# Substitutions in a minibinder against a DUF458 domain-containing protein

The surface covered by the binder on this DUF458 domain-containing protein consisted mainly of β-strands, with small and hydrophobic residues flanked by charged side chains. The 64-residue minibinder laid its first helix across these strands and paired its C-terminal strand with an exposed strand edge.

Target sequence: MKKINLEEVRDFIEAQTFESKIYIGCDSERIRIGQDWYADYVMAIVVHINGNNGCKIFGEVARERDYDQKKNKPRYRLMNEVYKVSDLYLKLADILEDRAVEVHLDINPDEMFGSNCVIHEAIGYIRGTCNVIPMVKPNAFAASYAAGKFKTLGDRKVG

Starting binder: SRAMYLVIFARLIYRMVFEELKDEIDDFLDDFLKDPDSLTTEEFVDDFEELLKKEMPGVSIEYN

Predicted starting complex, target first:
Amino acid sequence: MKKINLEEVRDFIEAQTFESKIYIGCDSERIRIGQDWYADYVMAIVVHINGNNGCKIFGEVARERDYDQKKNKPRYRLMNEVYKVSDLYLKLADILEDRAVEVHLDINPDEMFGSNCVIHEAIGYIRGTCNVIPMVKPNAFAASYAAGKFKTLGDRKVG
Amino acid sequence: SRAMYLVIFARLIYRMVFEELKDEIDDFLDDFLKDPDSLTTEEFVDDFEELLKKEMPGVSIEYN
Repeated sequence: MKKINLEEVRDFIEAQTFESKIYIGCDSERIRIGQDWYADYVMAIVVHINGNNGCKIFGEVARERDYDQKKNKPRYRLMNEVYKVSDLYLKLADILEDRAVEVHLDINPDEMFGSNCVIHEAIGYIRGTCNVIPMVKPNAFAASYAAGKFKTLGDRKVG
Repeated sequence: SRAMYLVIFARLIYRMVFEELKDEIDDFLDDFLKDPDSLTTEEFVDDFEELLKKEMPGVSIEYN
């Protein structure tokens, strides 16, 4: 599997007006292969082209060993998502300076208000490196997915 | 599995691009999860791109 071609991304973004908006996001899922746990990290860069011209979307998946951390780090993969998004941002930072940019992470909004140090660390890292407050799952979107379609479909696929 | 990271990719894009739920996209993902072997990776990406084009005609996806 090949990585996002950052030179291609850079060339494409530079060709767009400053009305175009940039989205950078990462999400992940754990998978067991044999006796070992891995995480598939899905990364995307989205260039929303002005008006009804749609989007240019660049994506990749990277599989990495996911080491068991049983303490208060149930969000171990969150910090790796943060690092991957920050790395993408920093490699493009010079051309992103005057553009609208959003960073999207797999954070449940309900968890943002607790004493969960990992979530607060993730938000702080993105604010410090990308100079934005990260976007999280919208409550309506997450509730619909959790309550309805994926859960119901997943049961049918397994059964 | 392949099905899971394709669905995660589609969810990530869907979340970033749309502010509201789109029934056709939700149904596409539900159908794929029922039978993931029905589409190759390339077919999944192409079909997802066509769904996005209904809302944003100029969209294109480069998935590596």

All structures and binding outcomes described here came from computation, and none was measured. Each mutant was built on and compared with the baseline, the best design up to that point.

## V7I and R11A

Both substitutions lay in the binder's first helix, where Val7 had no consistent target contact and Arg11 grazed target Phe141. The mutant ranked far worse. It could not be placed reliably on the target, so contacts offered no explanation, and neither substitution could be singled out.

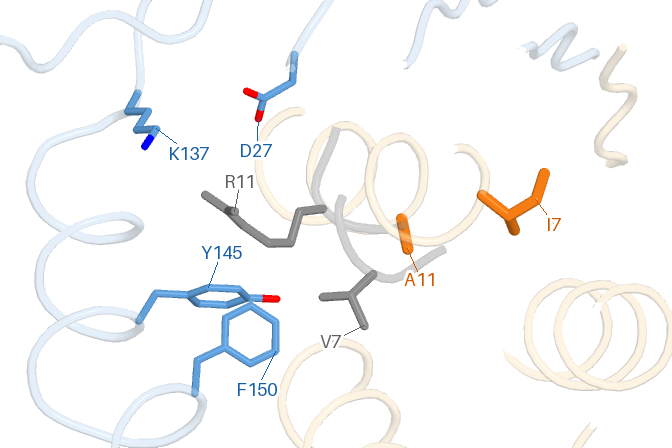
V7I and R11A overlaid on the baseline pose near target Asp27, Lys137, Tyr145 and Phe150, with old side chains gray, new ones orange and target residues blue. Each close-up shows one of several predicted models, with close polar atoms joined by dashes; only those that persist from model to model count as bonds in the text.

## I8R

Ile8, in the first helix, rested against target Asp27, Glu29 and Val42. Arginine made a far better predicted binder, which became the baseline. Arg8 formed salt bridges with both acidic residues, suggesting that charge complementarity helped in this background. Other shifts may also have mattered: binder Val17 gained contacts with target Tyr23 and Val46, and binder Phe18 with target Cys55.

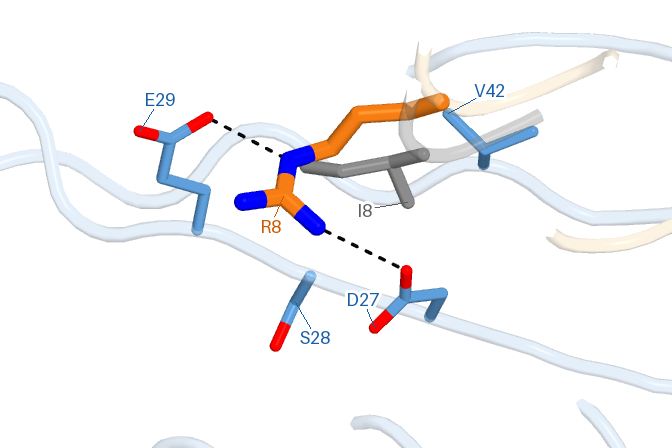
I8R among target Asp27, Ser28, Glu29 and Val42.

## Y5T and M56D

Tyr5 of the first helix lay against target Asp40 and Val61, while Met56, in a binder loop, touched target His48, Asn52, Gly54 and Cys55. Predicted binding was improved, and both substitutions were kept. Thr5 hydrogen-bonded to target Asp40 and still touched Val61, while Asp56 hydrogen-bonded to the backbone of target Gly54. Short polar side chains may have suited these polar partners, although their separate contributions were unknown.

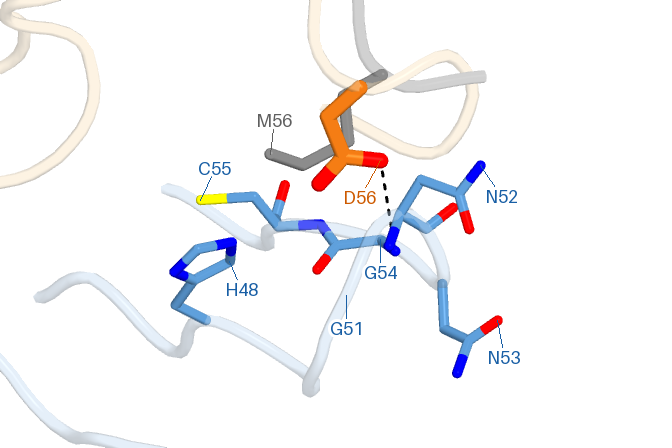
M56D beside target His48 and the segment from Gly51 to Cys55.

## T5E and P57S

These substitutions replaced Thr5, the hydrogen-bond partner of target Asp40, and Pro57, a binder loop residue that brushed target Asn52. The calculation disfavored the pair. Glu5 formed a salt bridge with target Arg63 but brought negative charge close to Asp40. Repulsion in place of a hydrogen bond was a plausible cost, as was a looser loop without proline.

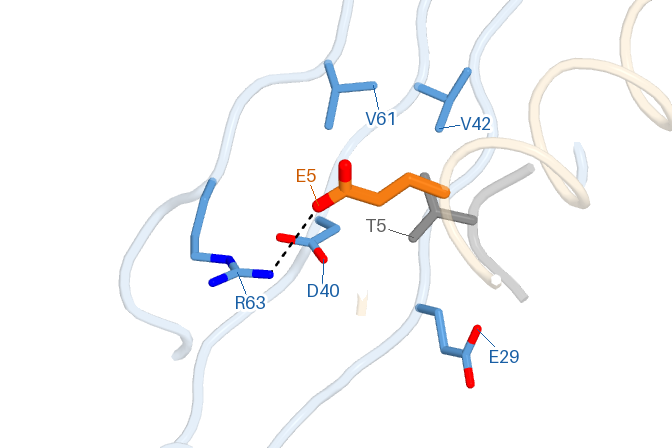
T5E with target Glu29, Asp40, Val42, Val61 and Arg63.

## N64A

The binder's terminal Asn64 touched target Lys2, Lys3 and Glu60, and hydrogen-bonded to the backbone of target Gly59 through both its side chain and main chain. With alanine, predicted binding was greatly reduced. The binder adopted a different pose, in which the Ala64 backbone bonded to target Lys2, Ile57 and Gly59. The asparagine side chain may have helped hold the paired strands in register.

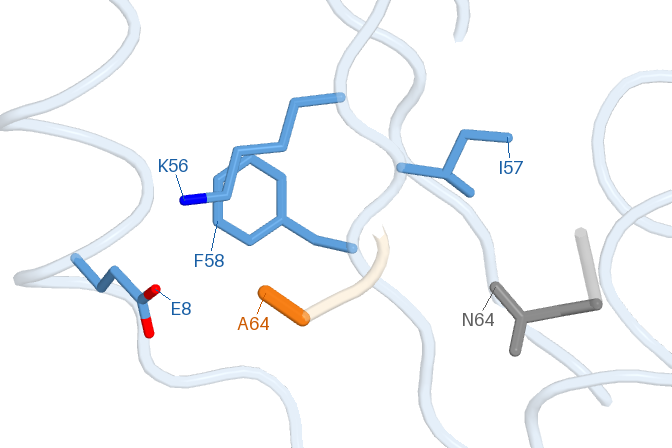
N64A near target Glu8, Lys56, Ile57 and Phe58, with the old binder overlaid on the new pose.

## R8I

Binder Arg8, which formed salt bridges with target Asp27 and Glu29 and bonded to the backbone of target Ser28, was returned to isoleucine. The ranking was essentially unchanged, and the baseline kept arginine. Ile8 again lay against target Asp27, Glu29 and Val42. With binder Thr5 and Asp56 present, nonpolar packing apparently served about as well as charge pairing, implying that the earlier advantage of arginine depended on context.

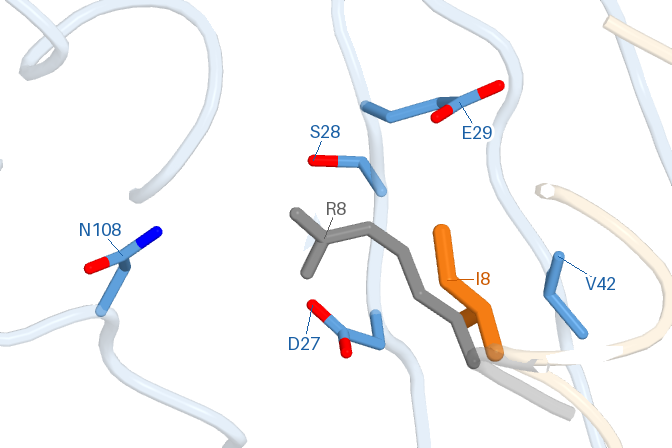
R8I with target Asp27, Ser28, Glu29, Val42 and Asn108.

## R8I and L12M

The same replacement of Arg8 was combined with a substitution one helical turn away, where Leu12 touched target Gly25 and Cys26. This mutant ranked better and became the baseline. Met12 kept those contacts and also reached target Asp27 and Val42, both shared with binder Ile8. Because R8I alone had made little difference, the gain probably came from methionine, whose flexible chain may have fitted better over the space left by the target glycine.

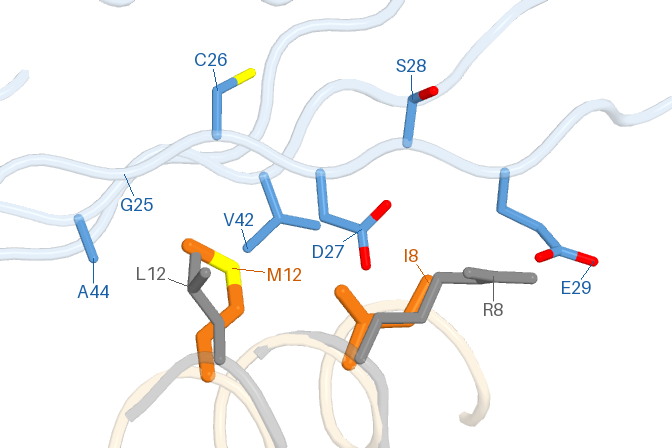
R8I and L12M against target Gly25 through Glu29, Val42 and Ala44.

## V59F

Val59, in the binder's strand, made only marginal contact with target Cys55 and Ile57. Phenylalanine was strongly disfavored by the calculation. The ring packed against both residues, but binder Met16 lost its contact with target Val46. Extra bulk on the strand may have disturbed the seating of the first helix.

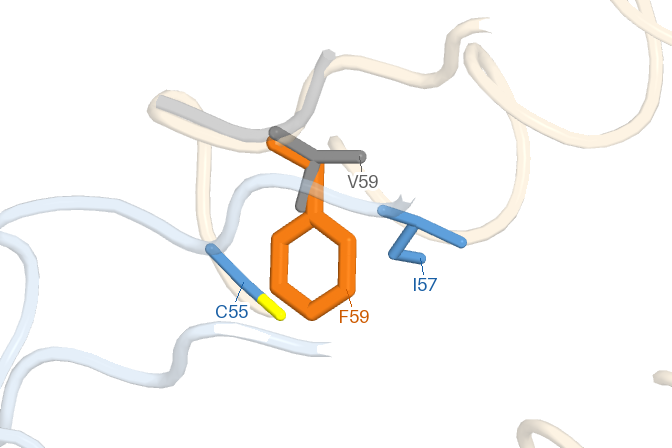
V59F beside target Cys55 and Ile57.

## R15K and L52H

Arg15 in the first helix formed a salt bridge with target Asp106, and Leu52 in the third helix just reached target Ile57. The double mutant was a far poorer predicted binder. Lys15 lacked the salt bridge and only skimmed target His104 and Lys137, while His52 had no persistent target contact. Lysine's shorter reach may have been responsible, or histidine may have upset the binder's own hydrophobic packing.

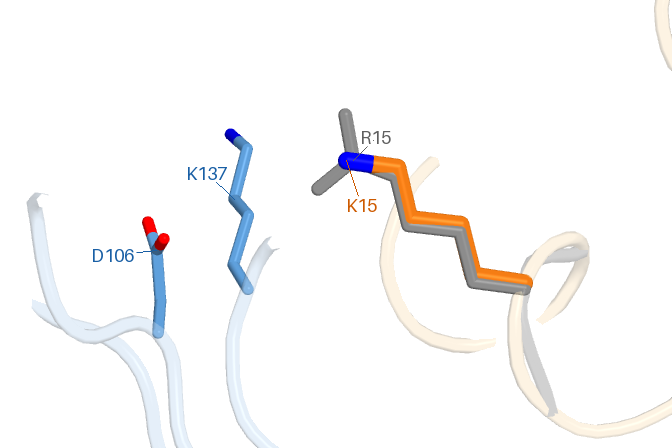
R15K near target Asp106 and Lys137.

## M16A and D56K

Met16 of the first helix sat against target Tyr23, Val46 and His104, and binder Asp56 bonded to the backbone of target Gly54. Replacing both sharply reduced predicted binding. Ala16 retained only the Tyr23 contact, and Lys56 exchanged the backbone hydrogen bond for one to target His48. A gap left by alanine was a likely cost, though it could not be separated from the charge reversal in the loop.

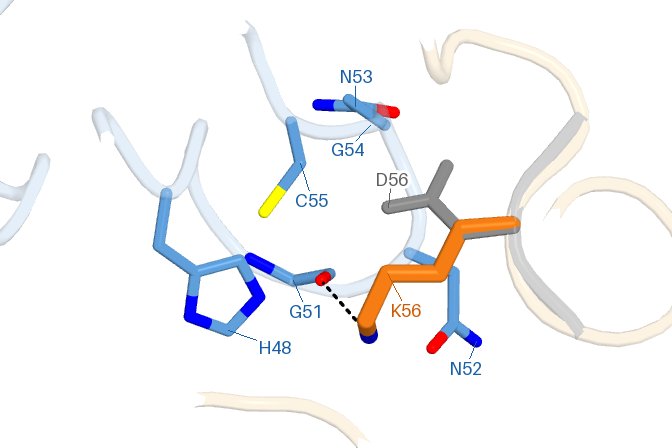
D56K with target His48 and Gly51 through Cys55.

## M16Y and I61L

This mutant altered Met16, with its contacts to target Tyr23, Val46 and His104, and the binder strand residue Ile61, which touched target Ile57. It ranked worse than the baseline. Both new side chains kept the same partners, so the contacts did not explain the result. A rigid ring or altered branching may have fitted less closely.

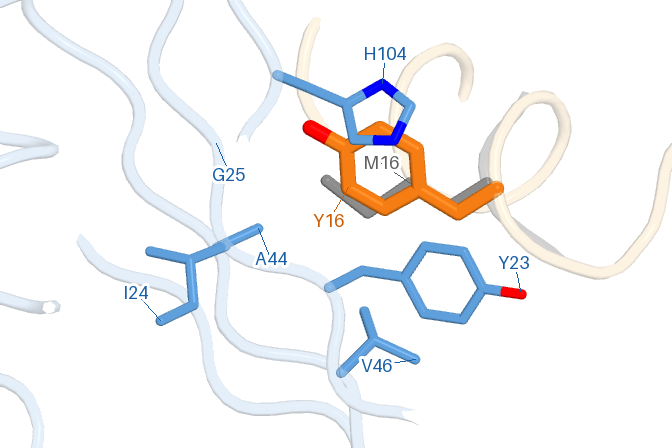
M16Y among target Tyr23, Ile24, Gly25, Ala44, Val46 and His104.

## L52N and E55L

In the binder's third helix, Leu52 and Glu55 lightly touched target Ile57 and Asn52, respectively. The calculation strongly disfavored their replacement. Asn52 of the binder made no stable target contact, Leu55 remained peripheral, and binder Met16 lost contact with target Val46. As with L52H, a polar residue at position 52 may have weakened the binder's core, but neither mutant changed that position alone.

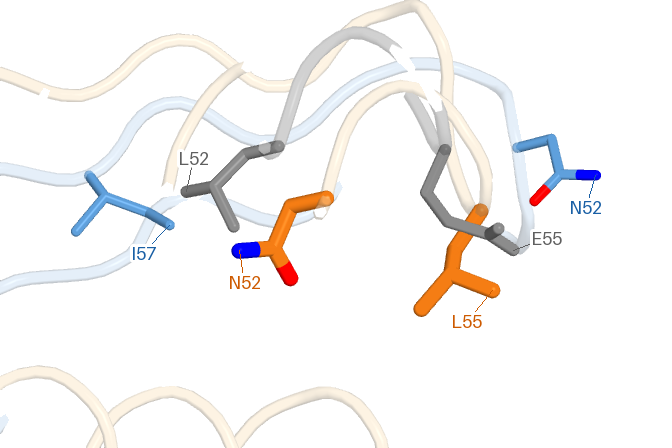
L52N and E55L near target Asn52 and Ile57.

## S60D and Y63F

On the binder's strand, Ser60 made main-chain hydrogen bonds with target Cys55 and Ile57, and Tyr63 lay over target Gly59 and Val61. Predicted binding was about the same, and neither substitution was retained. Those contacts persisted, and Asp60 added a salt bridge to target Lys56. Such an ion pair may be worth little in water, or lost packing at binder Thr5 and Phe9 may have offset it.

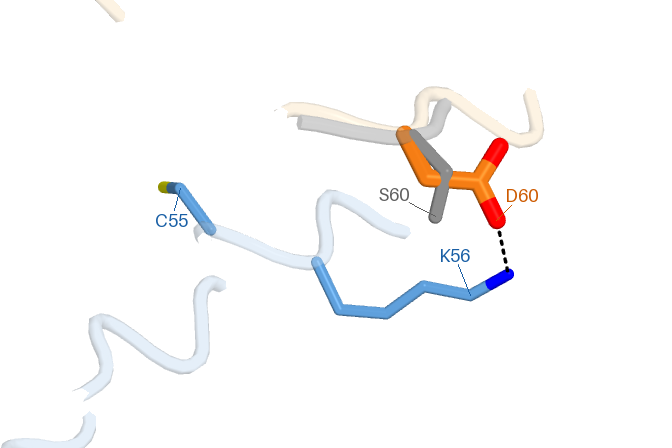
S60D beside target Cys55 and Lys56.

## S60D and E62D

Here S60D accompanied a shortening of binder Glu62, which touched target Phe58, formed a salt bridge with target Lys56 and lay near the like-charged target Glu8. The mutant ranked about level with the baseline, which stayed in place. Asp62 lost the packing and the salt bridge, while Asp60 took over the pairing with Lys56. That exchange, with the main-chain hydrogen bonds intact, probably accounted for the tolerance.

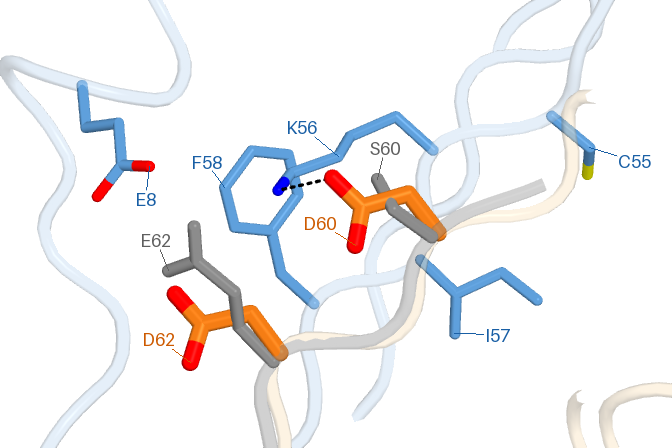
S60D and E62D with target Glu8 and Cys55 through Phe58.

## M16I and N64Y

In the baseline, binder Met16 contacted target Tyr23, Val46 and His104, while the terminal Asn64 touched target Lys2 and paired with the backbone of target Gly59. The two substitutions gave a much poorer predicted binder. Ile16 kept the same partners and Tyr64 added target Lys3 and Ile4, but binder Thr5 and Met12 lost contact with target Val42 and Asp27, respectively. Either β-branching in the helix or bulk at the terminus may have shifted the binder.

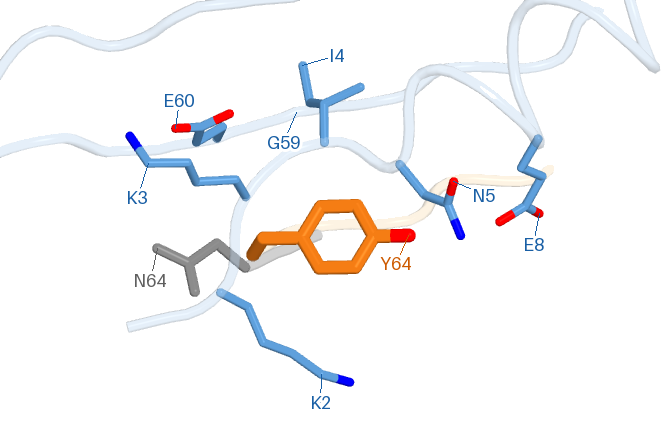
N64Y near target Lys2 through Asn5, Glu8, Gly59 and Glu60.

## F18Y

Phe18, in the loop after the binder's first helix, rested on target Cys55. Tyrosine left predicted binding essentially unchanged and was not carried forward. The ring kept that contact, and its hydroxyl gained no hydrogen bond to the target, which probably explained the lack of effect.

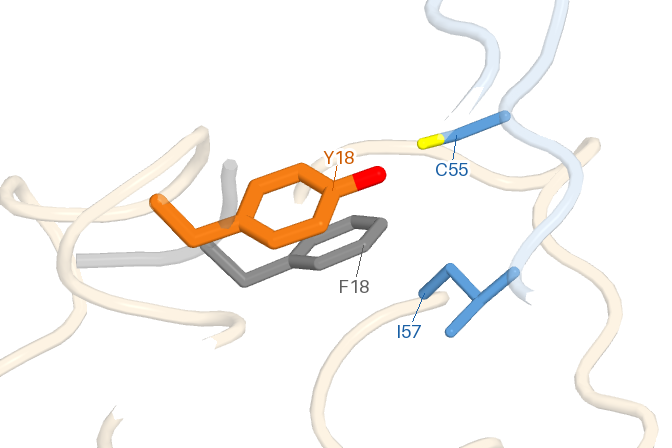
F18Y beside target Cys55 and Ile57.

## Final design and preferences of the target

The best design overall was the mutant obtained with R8I and L12M. It differed from the starting binder by Y5T, L12M and M56D, ranked far better than it, and had a confidently predicted interface.

Final binder: SRAMTLVIFARMIYRMVFEELKDEIDDFLDDFLKDPDSLTTEEFVDDFEELLKKEDPGVSIEYN

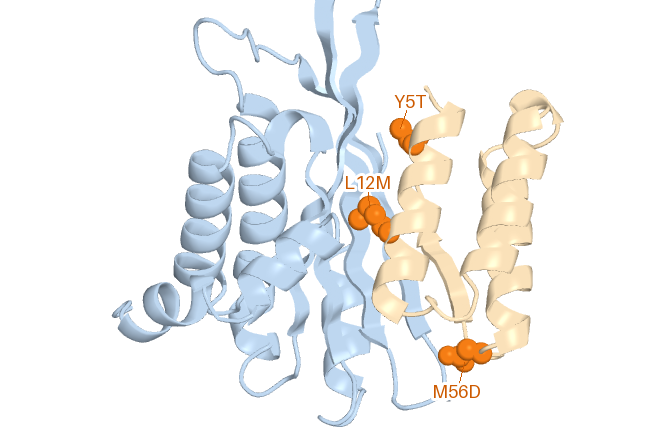
The whole final complex, with the target pale blue, the binder pale orange and side chains that differ from the start as orange spheres.

The predictions favored a largely hydrophobic helix face, formed by binder Ile8, Phe9, Met12, Ile13, Met16 and Val17, over the target's strands. Flexible methionine appeared to suit position 12, over target Gly25, and position 16, against target Tyr23, Val46 and His104. Position 8 accepted isoleucine or arginine, depending on context. Polar contacts bordered this face: binder Thr5 near target Asp40, binder Arg15 with target Asp106, and binder Asp56 with the backbone of target Gly54. The evidence for positions 5, 15, 16 and 56 came only from paired substitutions.

The predictions also favored keeping the backbone pairing of binder positions 60, 62 and 64 with target Cys55, Ile57 and Gly59, along with asparagine at 64. An acidic side chain at either 60 or 62 could partner target Lys56. The calculation disfavored a bulky ring at binder position 59 and alanine at 64. Less certainly, it argued against glutamate at 5, lysine at 15, replacement of Met16, polar residues at 52, and changing Val7 and Arg11 together.